# Shaping a nanobody against a flagellar FlbD family protein

The target was a flagellar FlbD family protein from Enterobacteriaceae.

Target sequence: MIIRLKATMVSDKHGFLNPVSERDIYINGDSISRFLEKEEGTLITLVDGFKTVVSEKPYEIYCKLNGIQDPTKAAY

Starting nanobody, numbered sequentially along its chain: QLQLVESGGGLVQAGGSMRLSCAASRNVEIALVGWHRQAPGKQRELVAKIEGGEIYYADSVKGRFTISRDNTKNTVYLQMNSLKVEDTAVYYCAANPRSGGKTYWGQGTQVTVSS

A model of the two together, with the target as the first chain:
Amino acid sequence: MIIRLKATMVSDKHGFLNPVSERDIYINGDSISRFLEKEEGTLITLVDGFKTVVSEKPYEIYCKLNGIQDPTKAAY
Amino acid sequence: QLQLVESGGGLVQAGGSMRLSCAASRNVEIALVGWHRQAPGKQRELVAKIEGGEIYYADSVKGRFTISRDNTKNTVYLQMNSLKVEDTAVYYCAANPRSGGKTYWGQGTQVTVSS
């Protein structure tokens, strides 16, 4: 399942995370190795070693990966 | 909250040697450290990096520069031998903590190689 997230940092080819203007990133859920909350946002590590920091909290990502409505967002 | 402090830069004759140090302000295991440099009018470039037991060097410095780590002092070194005028730049230390998150940068140290 491909999910859309708001990236604020991405890794360069040497592994150093750099800020980017906030933008959409489309991630295959099967490519995610792990994700966890850090001071700057949620850090996602892909199985190929690519890293990104996104604005979504870990529970939001969990909901997107499982096709679940996030109850904290349902109230609009 | 991680601070990196570079030291060891200065003026050196071509063919000479110099060692740069990058000391971390906290007692954390640093997972990725890279030395970058920026010459006047050029883009910043990675010179060397160390991540775990793996080391990378840019082609322009292979065989002349050596990166090493002392985990007991939270310090990473760049030994620079056979220096060339082309090595003149501001050298920056960059590090990612093992806990993850953003890259931290030092303030830079000037290296000037005279012919």

Every structure and every verdict on binding here came from computation rather than experiment.

## CDR3 and the target's strands

The first step, T103G, was predicted to be neutral. The binder's Thr103 had rested against target Phe16 and hydrogen-bonded to the backbone of Leu17, whereas glycine only grazed target Met9 and Leu17. The binder's Asn96 and Trp105 picked up hydrogen bonds to that same backbone, which may have offset the loss. Threonine stayed.

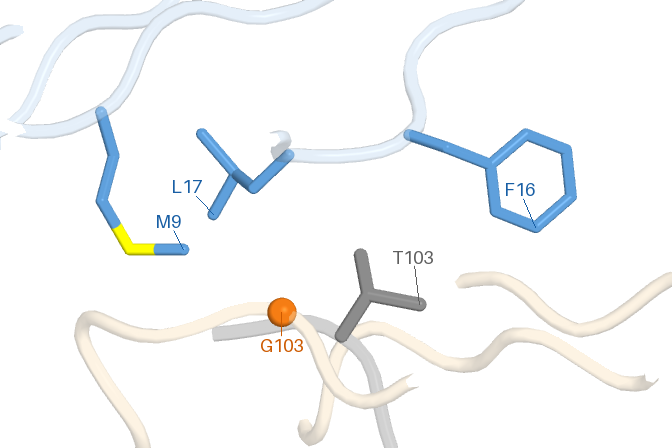
T103G beside target Met9, Phe16 and Leu17, with the old side chain in gray, the new in orange and target residues in blue. Dashes in these pictures mark polar contacts in a single prediction; a bond that most other predictions lack is treated as absent in the text.

With R98L, S99E and G101A together, predicted affinity rose sharply, and this variant became the parent sequence for the next step. Binder Glu99 kept serine's backbone hydrogen bond to target Lys38, while its longer, acidic side chain added a salt bridge with Arg34 and packing against Leu36. Binder Ala101 settled against target Lys38 and Glu40, where glycine had made little contact. Position 98 had no stable contact before or after. The salt bridge was a plausible contributor, although no substitution was tested alone.

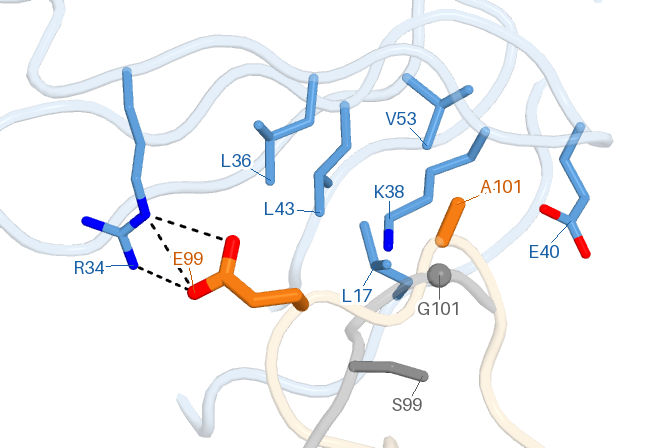
G101A and S99E among target residues including Arg34, Leu36, Lys38 and Glu40.

## Around target Phe16 and Leu17

G34L, in CDR1, was predicted to be strongly deleterious and was dropped. The binder's Gly34 had lain just within reach of target Phe16, and the leucine variant could not be placed reliably on the target. Having no side chain, glycine probably left room for the aromatic ring.

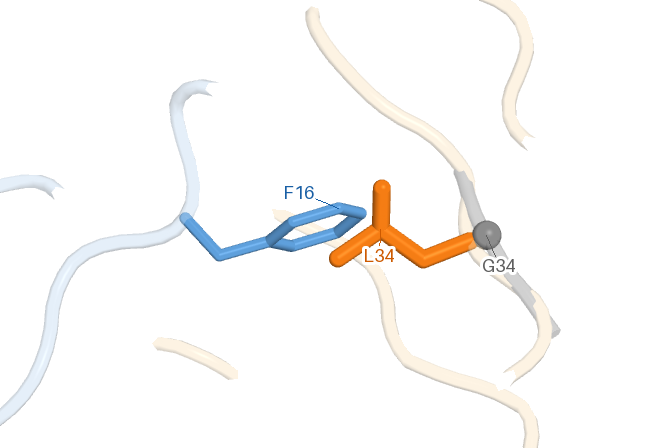
G34L laid onto the parent's pose, next to target Phe16.

N96L outperformed the parent sequence in silico and was carried forward. In that parent, Asn96 of CDR3 only brushed target Gly15 and Leu17. Leucine packed against target Leu17 and Lys51, suggesting that a nonpolar side chain suited the surface formed by a leucine and the hydrocarbon stem of a lysine.

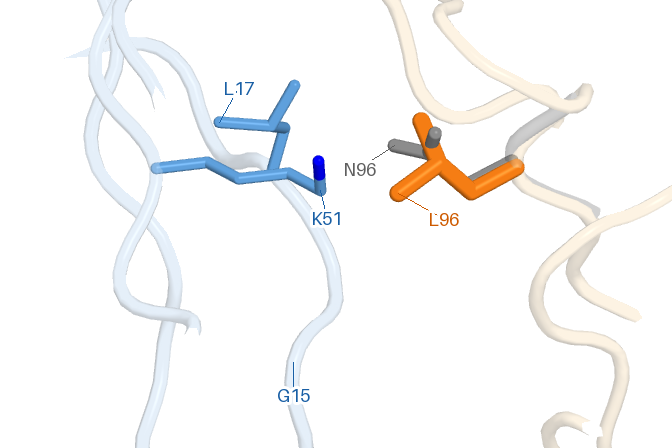
N96L with target Gly15, Leu17 and Lys51.

## The charged patch and the His14 loop

Predicted affinity fell steeply with V33A, E99S and K102R, and the set was discarded. Serine at binder position 99 preserved the backbone hydrogen bond to target Lys38 but gave up the Arg34 salt bridge. Binder Arg102 gained packing against target Met9 and Glu40, and position 33 stayed at the fringe of target Phe16. The missing salt bridge was the likeliest cause, though the other substitutions could have contributed.

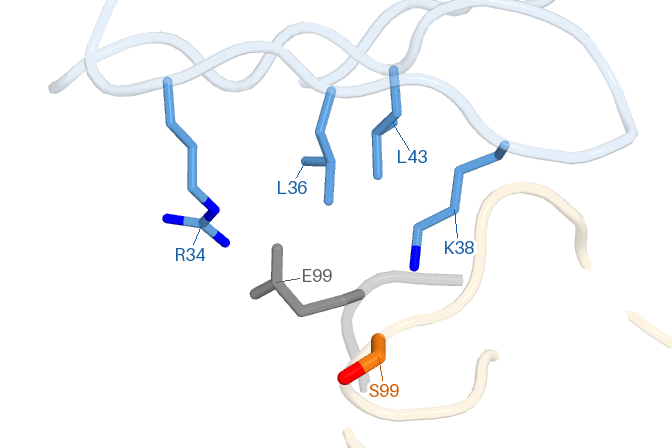
E99S facing target Arg34, Leu36, Lys38 and Leu43.

Y56F, in CDR2, left predicted affinity essentially unchanged and was not adopted. Both rings lay against target His14, so the tyrosine hydroxyl appeared to add little.

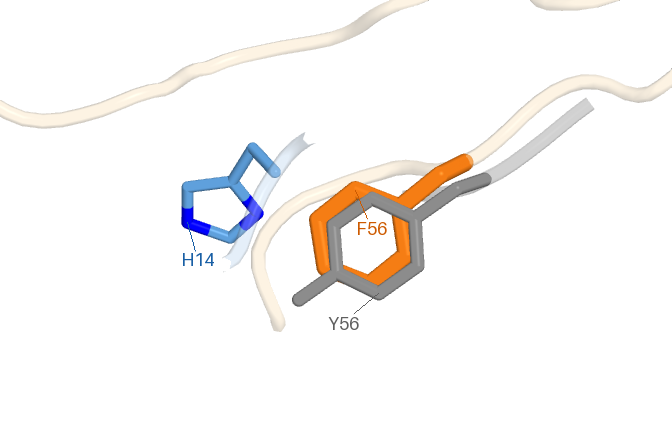
Y56F beside target His14.

A101R underperformed badly in silico, so alanine remained. Binder Ala101 had packed against target Lys38 and Glu40. Arginine kept the Lys38 contact and formed a salt bridge with Glu40, while binder Thr103 gained a backbone-to-backbone hydrogen bond with target Leu17. These apparently favorable contacts did not explain the result.

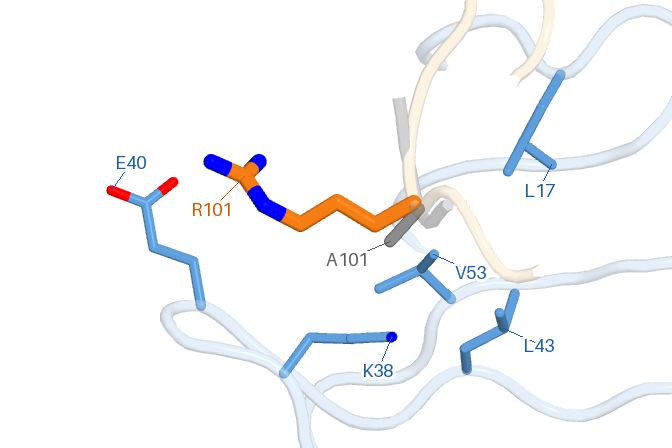
A101R among target residues including Lys38, Glu40 and Leu43.

The pair E29P and K102R was predicted to be neutral, leaving the parent sequence as it was. Binder position 29 made no lasting contact in either form. Lys102 had only skimmed target Leu17 and Glu40, and arginine again packed against target Met9 and Glu40, with no net predicted benefit in this pairing.

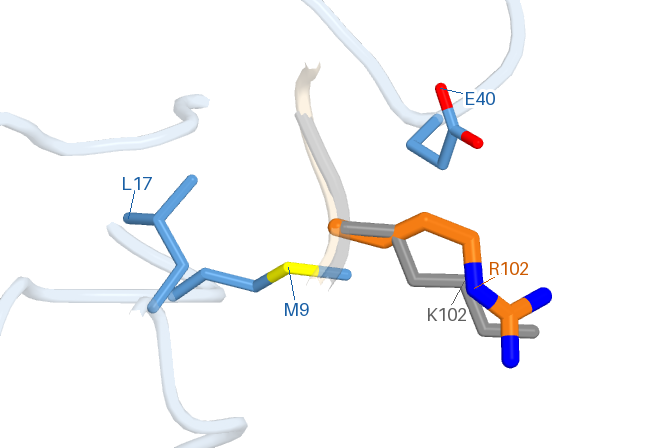
K102R with target Met9, Leu17 and Glu40.

## The binder residues around target Leu17

T103Y sent predicted affinity far down and was rejected. No dependable binding pose emerged. Tyrosine was probably too bulky for the spot where binder Thr103 met target Phe16 and the Leu17 backbone, which would also fit the earlier tolerance of glycine.

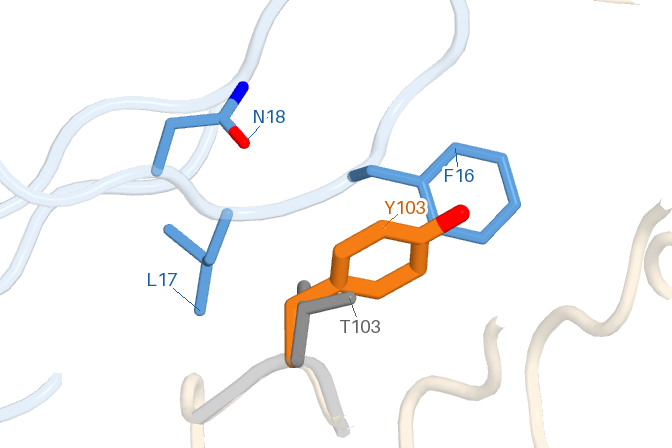
T103Y laid onto the parent's pose, near target Phe16, Leu17 and Asn18.

L96Q was predicted to be highly deleterious, and leucine was retained. Glutamine still touched target Leu17 and even hydrogen-bonded to its backbone, but no longer packed against Lys51. Nearby, binder Glu99 lost its backbone bond to target Lys38 while gaining contacts with Leu43 and Lys51, and binder Ala101 lost its packing. Leucine may have held CDR3 in a better arrangement than either polar amide, asparagine or glutamine, could.

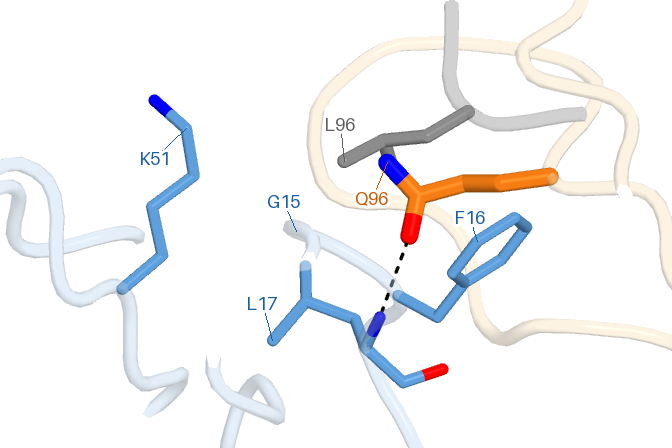
L96Q with target Gly15, Phe16, Leu17 and Lys51.

When A31P was combined with K102R, predicted affinity rose, and both entered the parent sequence. Binder Arg102 once more replaced lysine's glancing contacts with packing against target Met9 and Glu40. Position 31 had no stable target contact as alanine or proline. Since K102R had been neutral alongside E29P, Pro31 may have helped by stiffening CDR1, but neither substitution was tried alone.

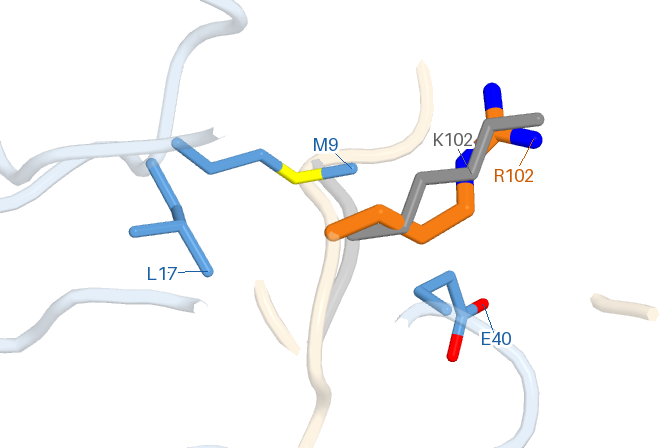
K102R near target Met9, Leu17 and Glu40.

## From target His14 across to Arg34

L32M with K49L underperformed by a wide margin in silico and was set aside. Binder Leu32 had covered target Gly15 and Phe16, while binder Lys49 lay against target His14 and hydrogen-bonded to its backbone. The variant had no trustworthy pose. A leucine side chain cannot donate that hydrogen bond, and flexible methionine may have fitted less snugly, so either change could have been responsible.

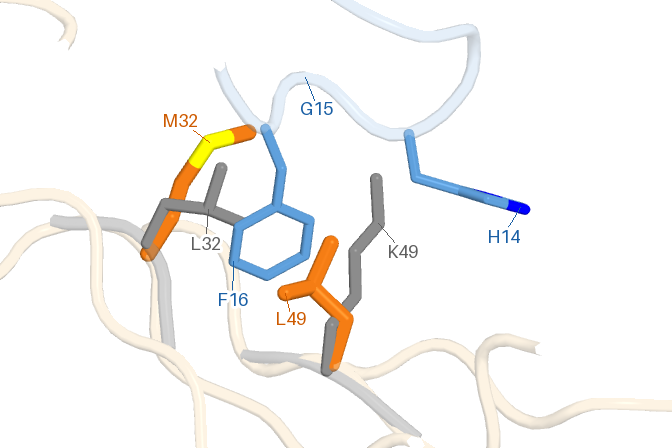
L32M and K49L laid onto the parent's pose, by target His14, Gly15 and Phe16.

The next step combined K49T, E99D and R102M, and predicted affinity dropped heavily, so none was kept. Binder Thr49 touched target Phe16 but lost lysine's hold on His14. Binder Met102 gave up arginine's packing and merely grazed target Leu17 and Glu40. Asp99 kept glutamate's contacts, which pointed toward the other two substitutions without clearing the shorter acid.

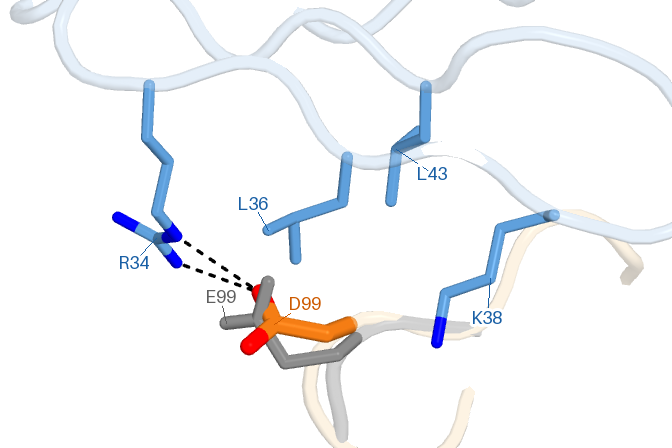
E99D facing target Arg34, Leu36, Lys38 and Leu43.

E29D made no appreciable difference in silico and was not retained. Neither acid at this CDR1 position engaged the target consistently.

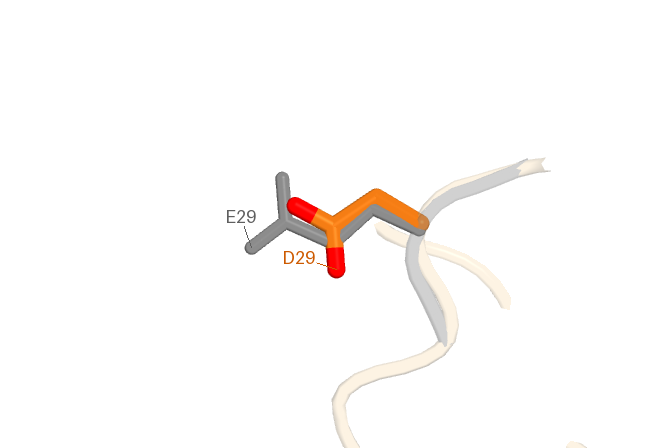
E29D, with no target residue close enough to be drawn.

Together, L32R and E99D were predicted to be severely deleterious and were discarded. Binder Arg32 still packed against target Gly15 and Phe16 and added a hydrogen bond to the Gly15 backbone. Binder Asp99 still reached target Arg34, Leu36 and Lys38. The contacts therefore offered no explanation, though burying a charge beside Phe16 or shortening the acid might have carried a cost.

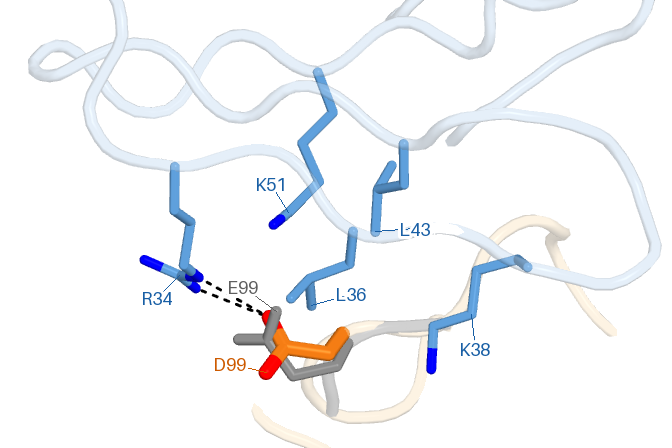
E99D with target Arg34, Leu36, Lys38, Leu43 and Lys51.

## CDR2 and the surroundings of target Phe16

Predicted affinity held steady with E54R, and the parent sequence kept its glutamate. Neither side chain made a lasting target contact, which probably explained why reversing the charge mattered so little.

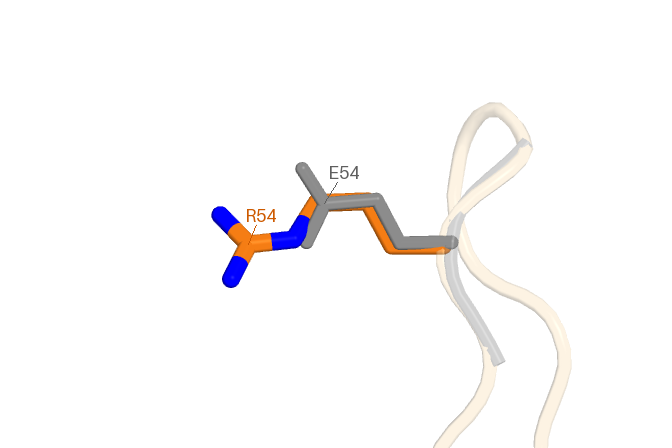
E54R, with no target residue near enough to appear.

Y56F, tried again on the updated parent sequence, was predicted to be neutral and was left out. As before, the binder's ring met target His14 with or without its hydroxyl.

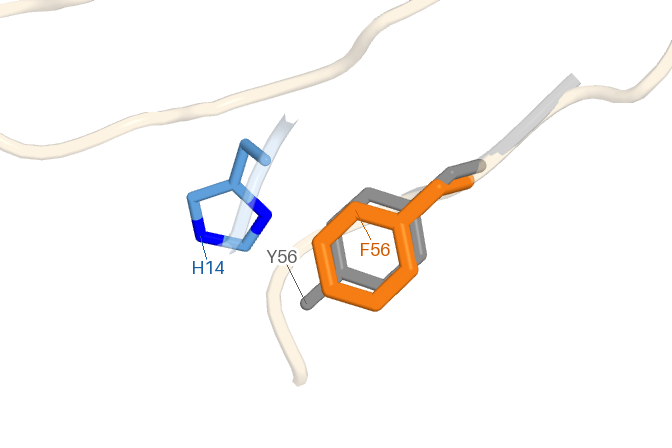
Y56F against target His14.

The combination of L32Q, G34D and T103D greatly underperformed in silico and was rejected. The variant could not be positioned with confidence. Binder Leu32, Gly34 and Thr103 had all bordered target Phe16, so an amide and two acids probably made poor surroundings for its nonpolar ring, although their effects could not be separated.

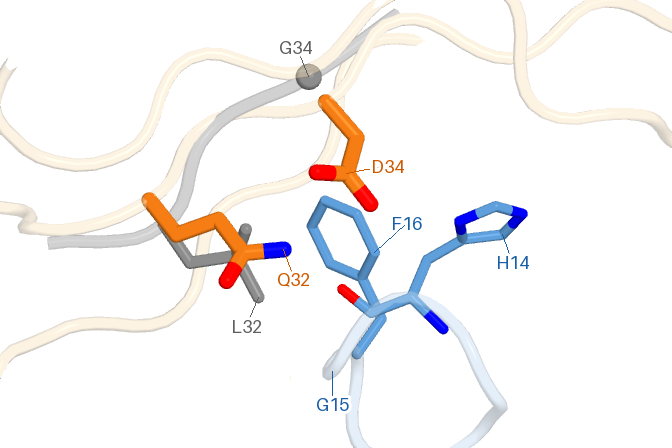
L32Q and G34D laid onto the parent's pose, near target His14, Gly15 and Phe16.

## The whole interface

The best design carried A31P, N96L, R98L, S99E, G101A and K102R. It far outperformed the starting nanobody in silico, and its interface was modelled with moderate confidence.

Final sequence: QLQLVESGGGLVQAGGSMRLSCAASRNVEIPLVGWHRQAPGKQRELVAKIEGGEIYYADSVKGRFTISRDNTKNTVYLQMNSLKVEDTAVYYCAALPLEGARTYWGQGTQVTVSS

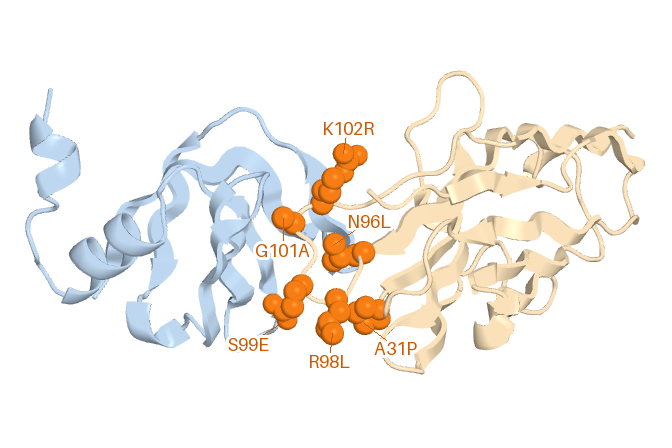
The final complex, with the target in pale blue, the binder in pale orange and side chains that differ from the start as orange spheres.

The predictions favored a close, largely nonpolar fit around target Phe16 and Leu17. The binder's Leu32, His36, Ala94 and Thr103 surrounded the ring, with Gly34 apparently leaving it room. Position 96 did best with hydrophobic leucine against target Leu17 and Lys51, the only substitution that raised predicted affinity when made alone.

At target His14, the modelled interface used the binder's Leu46, a hydrogen-bonding Lys49 and an aromatic ring at 56, either tyrosine or phenylalanine. On the charged side, the predictions favored binder Glu99 opposite target Arg34 and a small Ala101 against target Lys38 and Glu40. Arg102 and Pro31 were favored as a pair, while the changes tried at binder positions 29 and 54 mattered little.

The predictions argued against bulk at binder positions 34, 101 and 103 and against a polar amide at 96. Less directly, through combined substitutions, they also disfavored replacing Lys49 or Glu99 and adding charges around target Phe16. An extra hydrogen bond or salt bridge was no guarantee of higher predicted affinity, since several variants gained one and still fell far behind.